# Nanobody design against a DsrE family protein

A strand tyrosine is the landmark of this site on a DsrE family protein from Xanthomonadales: it offers both an aromatic ring and a hydroxyl, and two loops of the starting nanobody meet around it. All complexes here are models, and every binding outcome is a prediction drawn from them, not a measurement.

Target sequence: MIMRVSVMVLGAPAESSASRLALAVLEAAWAAGAELDTVFLYHKGTYAALNRARQNDEWRRWSQLASAAGLRCVVCRTAWLSQMGAAATEIVPPFRLGGLADWLGACERSDRVLRFGSLS

Starting nanobody: QVQLQESGGGLVQAGGSLRLSCAASGRTDSIDFMGWFRQAPGTEREFVAAIDLELGFTYYADSVKGRFTISIDKAKNTVYLQMNSLKPEDTAVYYCAALGRPSPVALRLYWGQGTQVTVSS

Here is the predicted structure of the unmutated complex.
């Protein structure tokens, strides 16, 4: 049985270790032979999808997981707009806008679903 | 460790209304989202609506927007789906779902047993 993994990220890269920990766990899981399904950016976690002009190591690592492991990188549209206002055009690949239906579908497909960060 | 109990299903004429309820018990202080899916015979389970229990944001499938409303009574840990202007294509078994936190990092999707909604023309 091949394990399938999805994660939710709630904390901004500048304010917490949530995205860094999520990346580390996903990279380790993929190296161990797991399938990666979805990373869902919610609340302040949506800050990880700001455009690549910020030139950080994490953006490169997300891009590698998307291209090599097929990780779906989804940003909650409602959360993005609530955090960024009308700046939706600054989302860069591999991240794409999506919704809670995408996330709940990923939860249904996955054997392990993990949350990094908190809503507070 | 979350139990979900649906109620409120039944038979209704097209154009009518129904209100579904889903009462959550167990570790209800550790639920991130609650919502509804539905499944008609011979089809895949379809997302209907959900609510974020912390922030209160609501989400709807396009097929039900403007007709269905999700709400919550946090004191009772109960989610409601008000279904108005019902159509025969809304006929399905409706399942309550909750995305809970059984441990600090893990998430788990819990399902109710389903309630039948039948809309006759």
């Amino acid at each position: 049985m091949i394990m399938r993994v999805s994660v939710m990220v709630l904390g901004a890269p500048a304010e917490s270790s949530a995205s860094r920990l999520a990346l580390a766990v996903l990279e380790a899981a993929w190296a161990a032979g797991a399938e990666l399904d979805t990373v869902f950016l919610y609340h302040k976690g949506t800050y990880a999808a700001l455009n690549r002009a910020r030139q950080n190591d994490e953006w490169r690592r997300w891009s590698q997981l998307a291209s090599a492991a097929g990780l779906r990188c989804v940003v909650c549209r409602t959360a993005w707009l609530s955090q960024m206002g009308a700046a939706a055009t600054e989302i860069v690949p591999p991240f794409r806008l999506g919704g809670l239906a995408d996330w709940l579908g990923a939860c249904e497909r996955s054997d392990r679903v993990l949350r990094f960060g908190s809503l507070s | 460790q979350v139990q979900l109990q649906e109620s409120g299903g039944g038979l209704v004429q097209a154009g009518g209304s129904l209100r579904l309820s889903c009462a959550a018990s167990g570790r209800t202080d550790s639920i991130d989202f609650m919502g509804w899916f539905r499944q008609a015979p011979g089809t895949e389970r379809e997302f209907v609506a959900a609510i974020d229990l912390e922030l209160g944001f609501t989400y709807y499938a396009d097929s039900v927007k403007g007709r269905f409303t999700i709400s919550i009574d946090k004191a009772k840990n109960t989610v409601y789906l008000q279904m108005n202007s019902l159509k025969p294509e809304d006929t399905a078994v409706y399942y309550c779902a909750a995305l809970g936190r059984p441990s600090p990092v893990a998430l788990r999707l819990y399902w109710g047993q389903g309630t039948q909604v039948t809309v006759s023309s």

Numbering runs sequentially along each chain and follows no antibody scheme. The binder's CDR1 and CDR2 surround that tyrosine, Tyr42, while its CDR3 pairs backbone to backbone with the target strand from Val113 to Arg115. Its framework rests against the target helix bearing Leu104 and Glu108. Each mutant is built from and compared with the working design, the best one so far.

## 1. Asp32→Trp

Binder Asp32, in CDR1, forms a salt bridge with target Arg115. Replacing it with tryptophan is predicted to stabilize the complex, and the mutant becomes the working design.

Trp32 lies against target Met8, Leu10, Tyr42 and Leu119, and the backbone of binder Pro104 gains a hydrogen bond to Arg115. Covering this largely nonpolar patch is probably worth more than the lost charge pair.

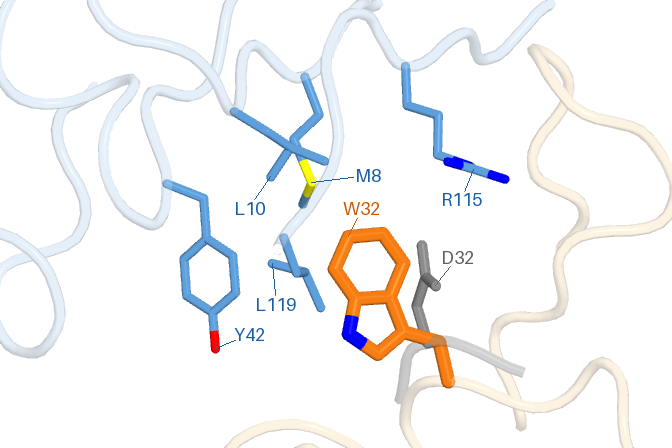
Asp32→Trp, with the old side chain gray, the new one orange, and target Met8, Leu10, Tyr42, Arg115 and Leu119 blue. Only one of the repeated predictions is pictured each time, with dashes for its possible hydrogen bonds; the text follows the consensus of the predictions, so the two can differ.

## 2. Phe57→Trp

In CDR2, binder Phe57 rests on target Thr78. The tryptophan mutant is a better predicted binder, so this swap is carried forward too.

Trp57 keeps Thr78 and extends to target Tyr42, Ala79 and Ser82. The small side chains of this helix seem to leave room for a broader ring.

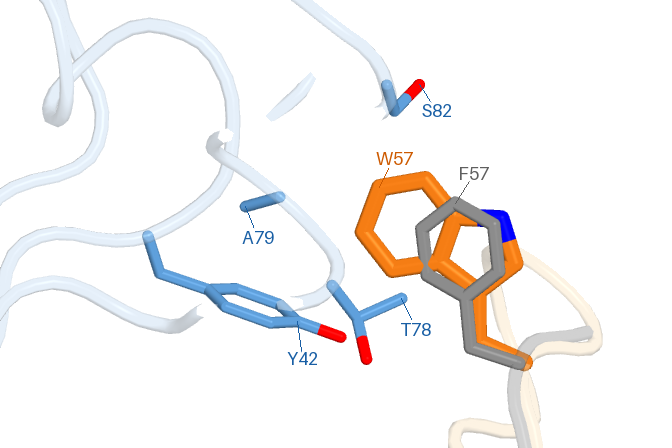
Phe57→Trp beside target Tyr42, Thr78, Ala79 and Ser82.

## 3. Ala106→Leu

Binder Ala106 in CDR3 only grazes target Val113 and Leu114. Leucine here is predicted to be harmless but no real help, and the working design keeps alanine.

Leu106 brushes the same residues just as lightly, which suggests that the extra carbons find nothing to fill.

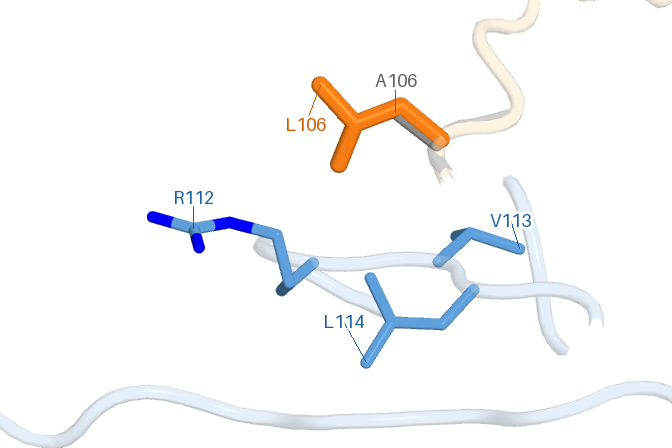
Ala106→Leu near target Arg112, Val113 and Leu114.

## 4. Tyr59→Arg/Leu99→Arg/Arg101→Gly

Binder Tyr59, in CDR2, hydrogen-bonds to target Tyr42 and also contacts Cys76, Thr78 and Leu100. In CDR3, Leu99 touches target Cys107, and Arg101 lies against target Arg115 despite their like charges. Together the swaps give a large predicted loss and are dropped.

The mutant has no reliable modeled pose from which to read contacts. Putting charges on mostly nonpolar surfaces is a plausible cause, though no swap can be singled out.

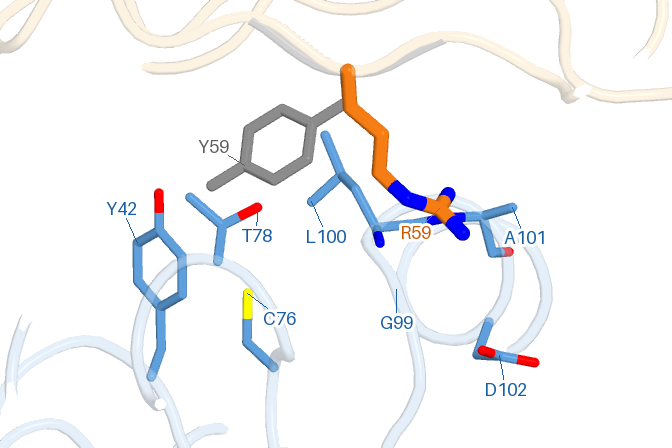
Tyr59→Arg, overlaid on the earlier design's pose, near target Tyr42, Cys76, Thr78 and Leu100.

## 5. Phe33→Tyr

Binder Phe33 in CDR1 sits against target Tyr42 and Leu100. Adding a hydroxyl is predicted to destabilize the complex severely, so phenylalanine stays.

Tyr33 has the same partners, and binder Leu107 even picks up target Trp103, so the contacts do not explain the loss. The hydroxyl may be crowded or buried without a hydrogen-bond partner.

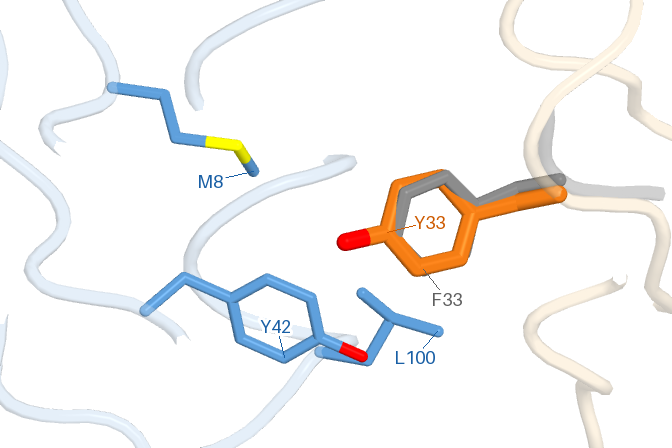
Phe33→Tyr with target Met8, Tyr42 and Leu100.

## 6. Phe33→Tyr/Leu99→Asn/Ala106→Leu

Here the binder changes at Phe33, which meets target Tyr42 and Leu100, at Leu99, which meets Cys107, and at Ala106, on the fringe of Val113 and Leu114. The combination badly underperforms in silico and is set aside.

Its placement on the target is uncertain. Tyr33 alone already brings a large predicted loss, so this mutant says little about Asn99.

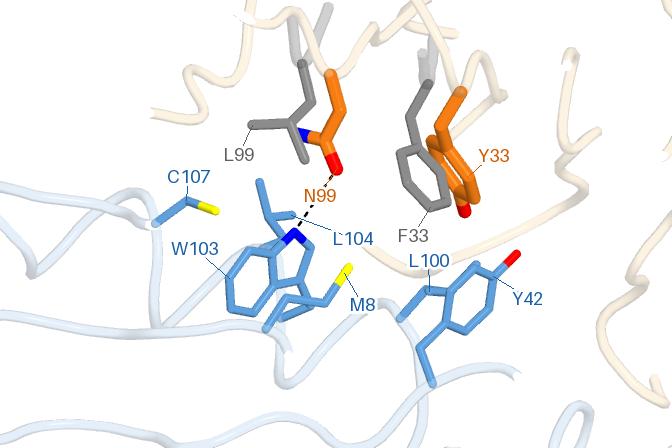
Phe33→Tyr/Leu99→Asn with target Tyr42, Leu100, Trp103, Leu104 and Cys107.

## 7. Leu109→Ile

Late in CDR3, binder Leu109 leans on target Cys107 and Glu108. Its isomer isoleucine makes a far poorer predicted binder and is not kept.

Ile109 holds Cys107 but loses Glu108, while binder Leu99 gains target Leu104 and binder Leu107 gains target Trp103. Branching next to the backbone may fit the helix less well, although these modest shifts hardly account for so large an effect.

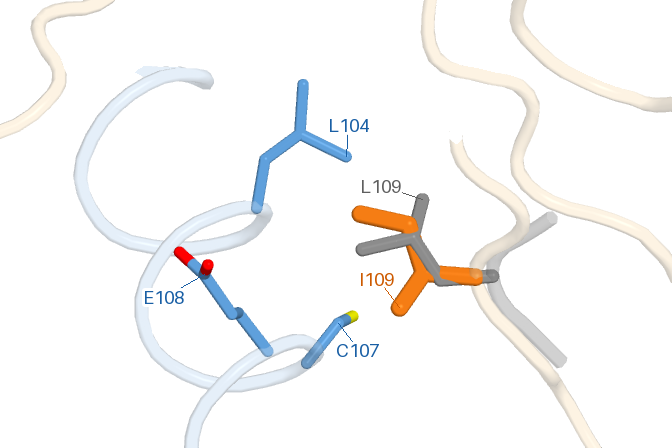
Leu109→Ile beside target Leu104, Cys107 and Glu108.

## 8. Leu99→Asn

Binder Leu99, the CDR3 contact with target Cys107, now changes on its own. Asparagine is predicted to be very harmful, and the working design is unchanged.

Asn99 leaves Cys107 and only skims target Trp103. Binder Phe47 and Leu107 gain contacts, but Trp32 loses target Leu10, and Asp52 and Leu55 stop packing against target Tyr42. A polar amide probably suits this hydrophobic helix face poorly, with effects that spread across the interface.

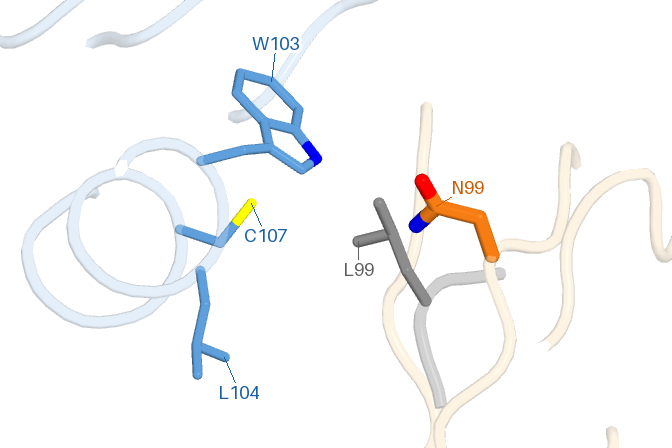
Leu99→Asn near target Trp103, Leu104 and Cys107.

## 9. Asp29→Ser/Trp32→Leu/Ser103→Thr

In the binder's CDR1, Asp29 has no lasting target contact, while Trp32 covers target Met8, Leu10, Tyr42 and Leu119. Ser103 in CDR3 lightly touches target Arg115. The mutant shows a steep predicted loss and is discarded.

Leu32 merely brushes Arg115, and neither Ser29 nor Thr103 engages the target steadily. Binder Pro104 loses its backbone hydrogen bond, though Leu99 and Leu107 add contacts. Uncovering the Met8 patch is a likely contributor, but the swaps are not separated here.

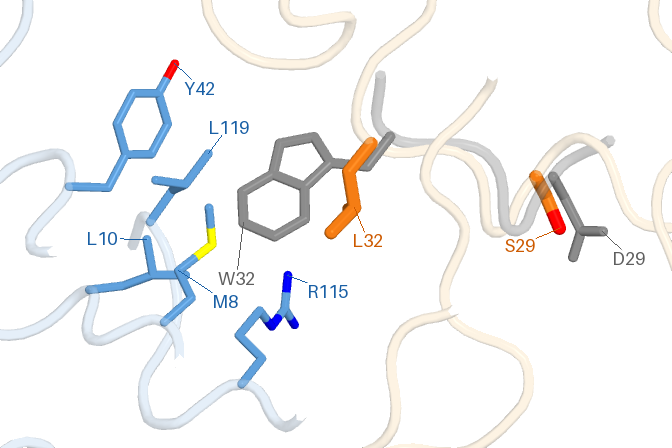
Trp32→Leu/Asp29→Ser with target Met8, Leu10, Tyr42, Arg115 and Leu119.

## 10. Phe33→Tyr/Ser103→Thr/Ala106→Leu

Binder Phe33 contacts target Tyr42 and Leu100, whereas Ser103 and Ala106 just reach the target's Val113 to Arg115 strand. Changing all three is predicted to destabilize the complex greatly, and none of the swaps is retained.

No dependable pose emerges. Tyr33 could again be enough to explain the result, leaving the role of Thr103 open.

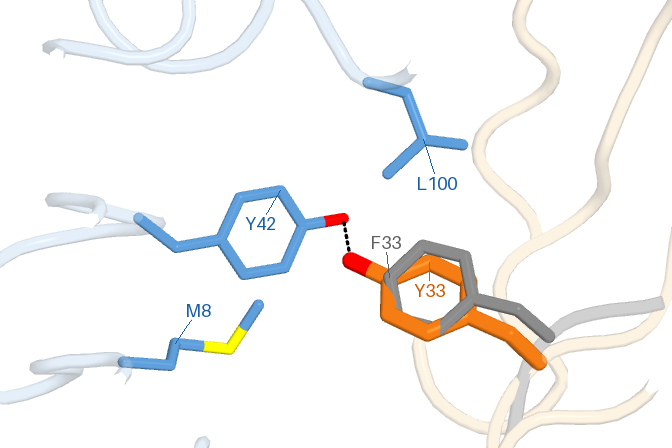
Phe33→Tyr next to target Met8, Tyr42 and Leu100.

## 11. Ser103→Phe

Binder Ser103 makes only glancing contact with target Arg115. With phenylalanine in its place, the mutant underperforms by a wide margin in silico, so serine remains.

Phe103 finds no steady partner. Binder Trp32 gains contact with Arg115, but Pro104 loses its backbone hydrogen bond to that residue, as it does in mutant 9. A small serine may help the loop hold the shape this bond needs.

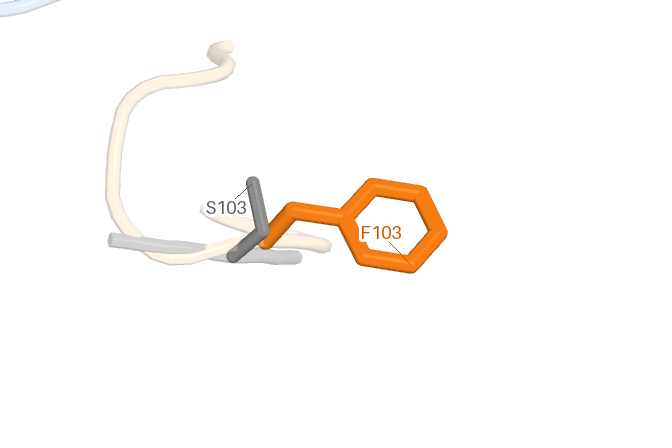
Ser103→Phe, with no target residue close enough to be drawn.

## 12. Asp52→Tyr/Pro104→Ile/Leu107→Ile

Binder Asp52 in CDR2 hydrogen-bonds to target Tyr42 and packs against it. In CDR3, the backbones of Pro104 and Leu107 bond to target Arg115 and Val113 respectively, and Leu107 also lies against both. This mutant is a much poorer predicted binder and goes no further.

The modeled binding position is unreliable. Losing the aspartate's hydrogen bond, freeing the proline's backbone or reshaping the leucine could each contribute.

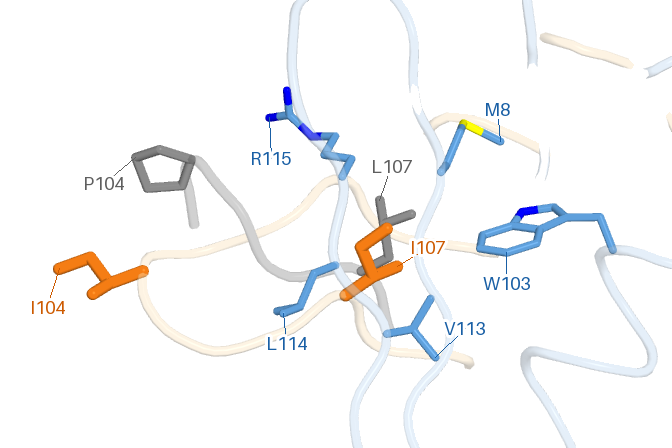
Leu107→Ile/Pro104→Ile, superposed on the earlier design's pose, near target Val113, Leu114 and Arg115.

## 13. Trp32→Tyr

Binder Trp32 spans target Met8, Leu10, Tyr42 and Leu119. A large predicted loss follows the swap to tyrosine, and tryptophan stays.

Of those partners Tyr32 keeps only Met8, while binder Leu99 gains target Trp103. Aromatic character alone appears insufficient: neither tyrosine nor the earlier leucine and aspartate cover the patch as the double ring does.

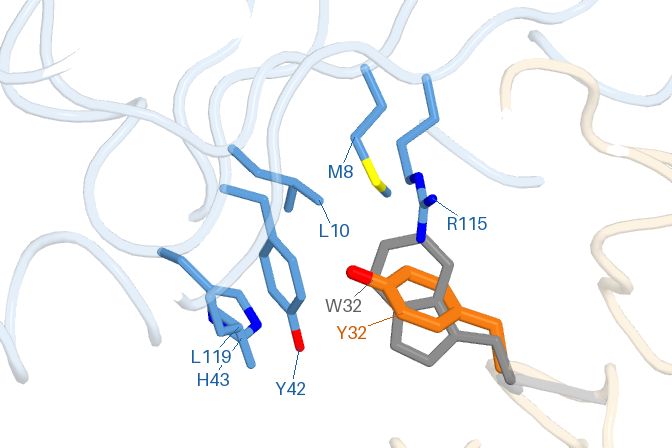
Trp32→Tyr among target Met8, Leu10, Tyr42 and Leu119.

## 14. Val105→Gly/Leu107→Ile/Leu109→Val

In CDR3, binder Val105 and Leu107 pair through their backbones with target Arg115 and Val113, and Leu109 contacts target Cys107 and Glu108. The set is predicted to be highly harmful and is not adopted.

The mutant cannot be placed with confidence. Glycine may loosen the paired strand, and valine shares the early branching of isoleucine, which fares poorly at position 109. Neither explanation is tested separately.

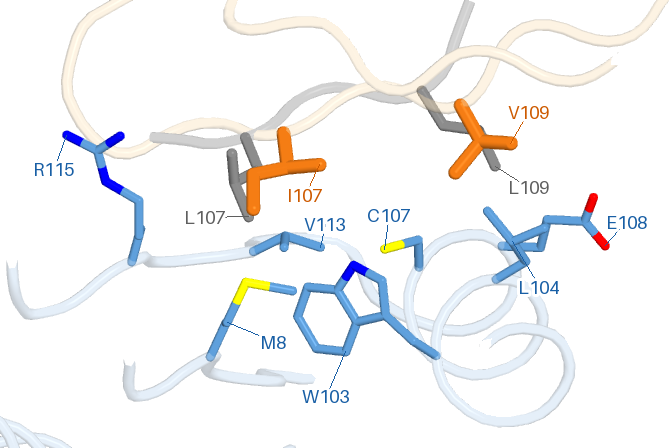
Leu107→Ile/Leu109→Val with target Cys107, Glu108, Val113 and Arg115.

## 15. Ala50→Gly/Leu55→Val/Tyr59→Trp

These swaps all fall in the binder's CDR2. Ala50 grazes target Leu100 and Leu104, Leu55 contacts Tyr42 and Leu119, and Tyr59 hydrogen-bonds to Tyr42 while touching Cys76, Thr78 and Leu100. The mutant outperforms the working design in silico and replaces it.

Trp59 hydrogen-bonds to target Thr78 instead and rests on Thr78 and Leu100. Gly50 only skims Leu100, as Val55 does Tyr42 and His43. Binder Phe33 gains target Met8, Trp57 gains His43, and Phe47 moves from Leu104 to Leu100, while Asp52 stops packing on Tyr42 but keeps its hydrogen bond. The smaller residues may let the aromatics settle more closely, but the predicted gain belongs to the set as a whole.

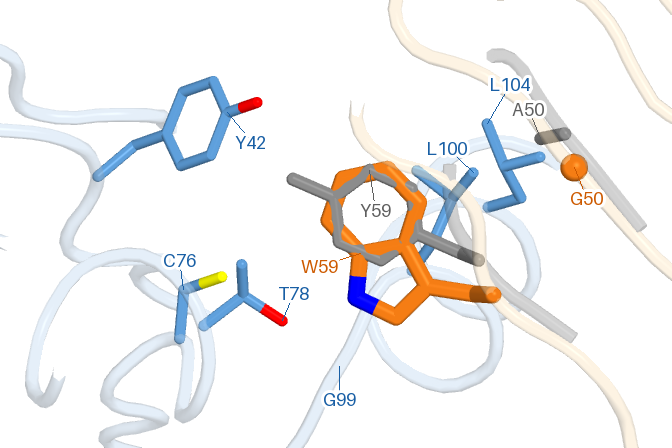
Tyr59→Trp/Ala50→Gly with target Tyr42, Cys76, Thr78, Leu100 and Leu104.

## What the predictions favor

The best design overall carries Asp32→Trp/Ala50→Gly/Leu55→Val/Phe57→Trp/Tyr59→Trp. It is a far better predicted binder than the starting nanobody, and its interface is modeled with confidence.

Final nanobody: QVQLQESGGGLVQAGGSLRLSCAASGRTDSIWFMGWFRQAPGTEREFVAGIDLEVGWTWYADSVKGRFTISIDKAKNTVYLQMNSLKPEDTAVYYCAALGRPSPVALRLYWGQGTQVTVSS

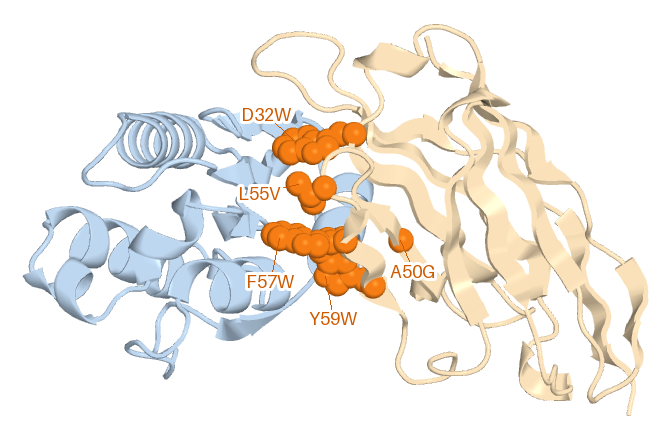
The whole final complex, with the target pale blue, the binder pale orange and side chains that differ from the start as orange spheres.

The predictions favor broad aromatic coverage around target Tyr42. The binder does best with tryptophan at 32 over the target's Met8 and Leu10, phenylalanine at 33 against Leu100, and tryptophan at 57 along the Thr78 helix. Tryptophan at 59 is favored in company with Gly50 and Val55.

In the binder's CDR3, the models prefer leucines at 99 and 109 against target Cys107, and a small serine at 103 beside the backbone bonds to the target's Val113 to Arg115 strand. Those bonds persist in the best design, as do binder Asp52's hydrogen bond to target Tyr42 and framework Arg45's salt bridge to target Glu108, though their individual worth is untested.

Extra bulk at binder position 106 brings no predicted benefit. The swaps to avoid, on these predictions, are a smaller side chain at 32, a hydroxyl on the ring at 33, a polar residue at 99, a bulky ring at 103 and branching next to the backbone at 109.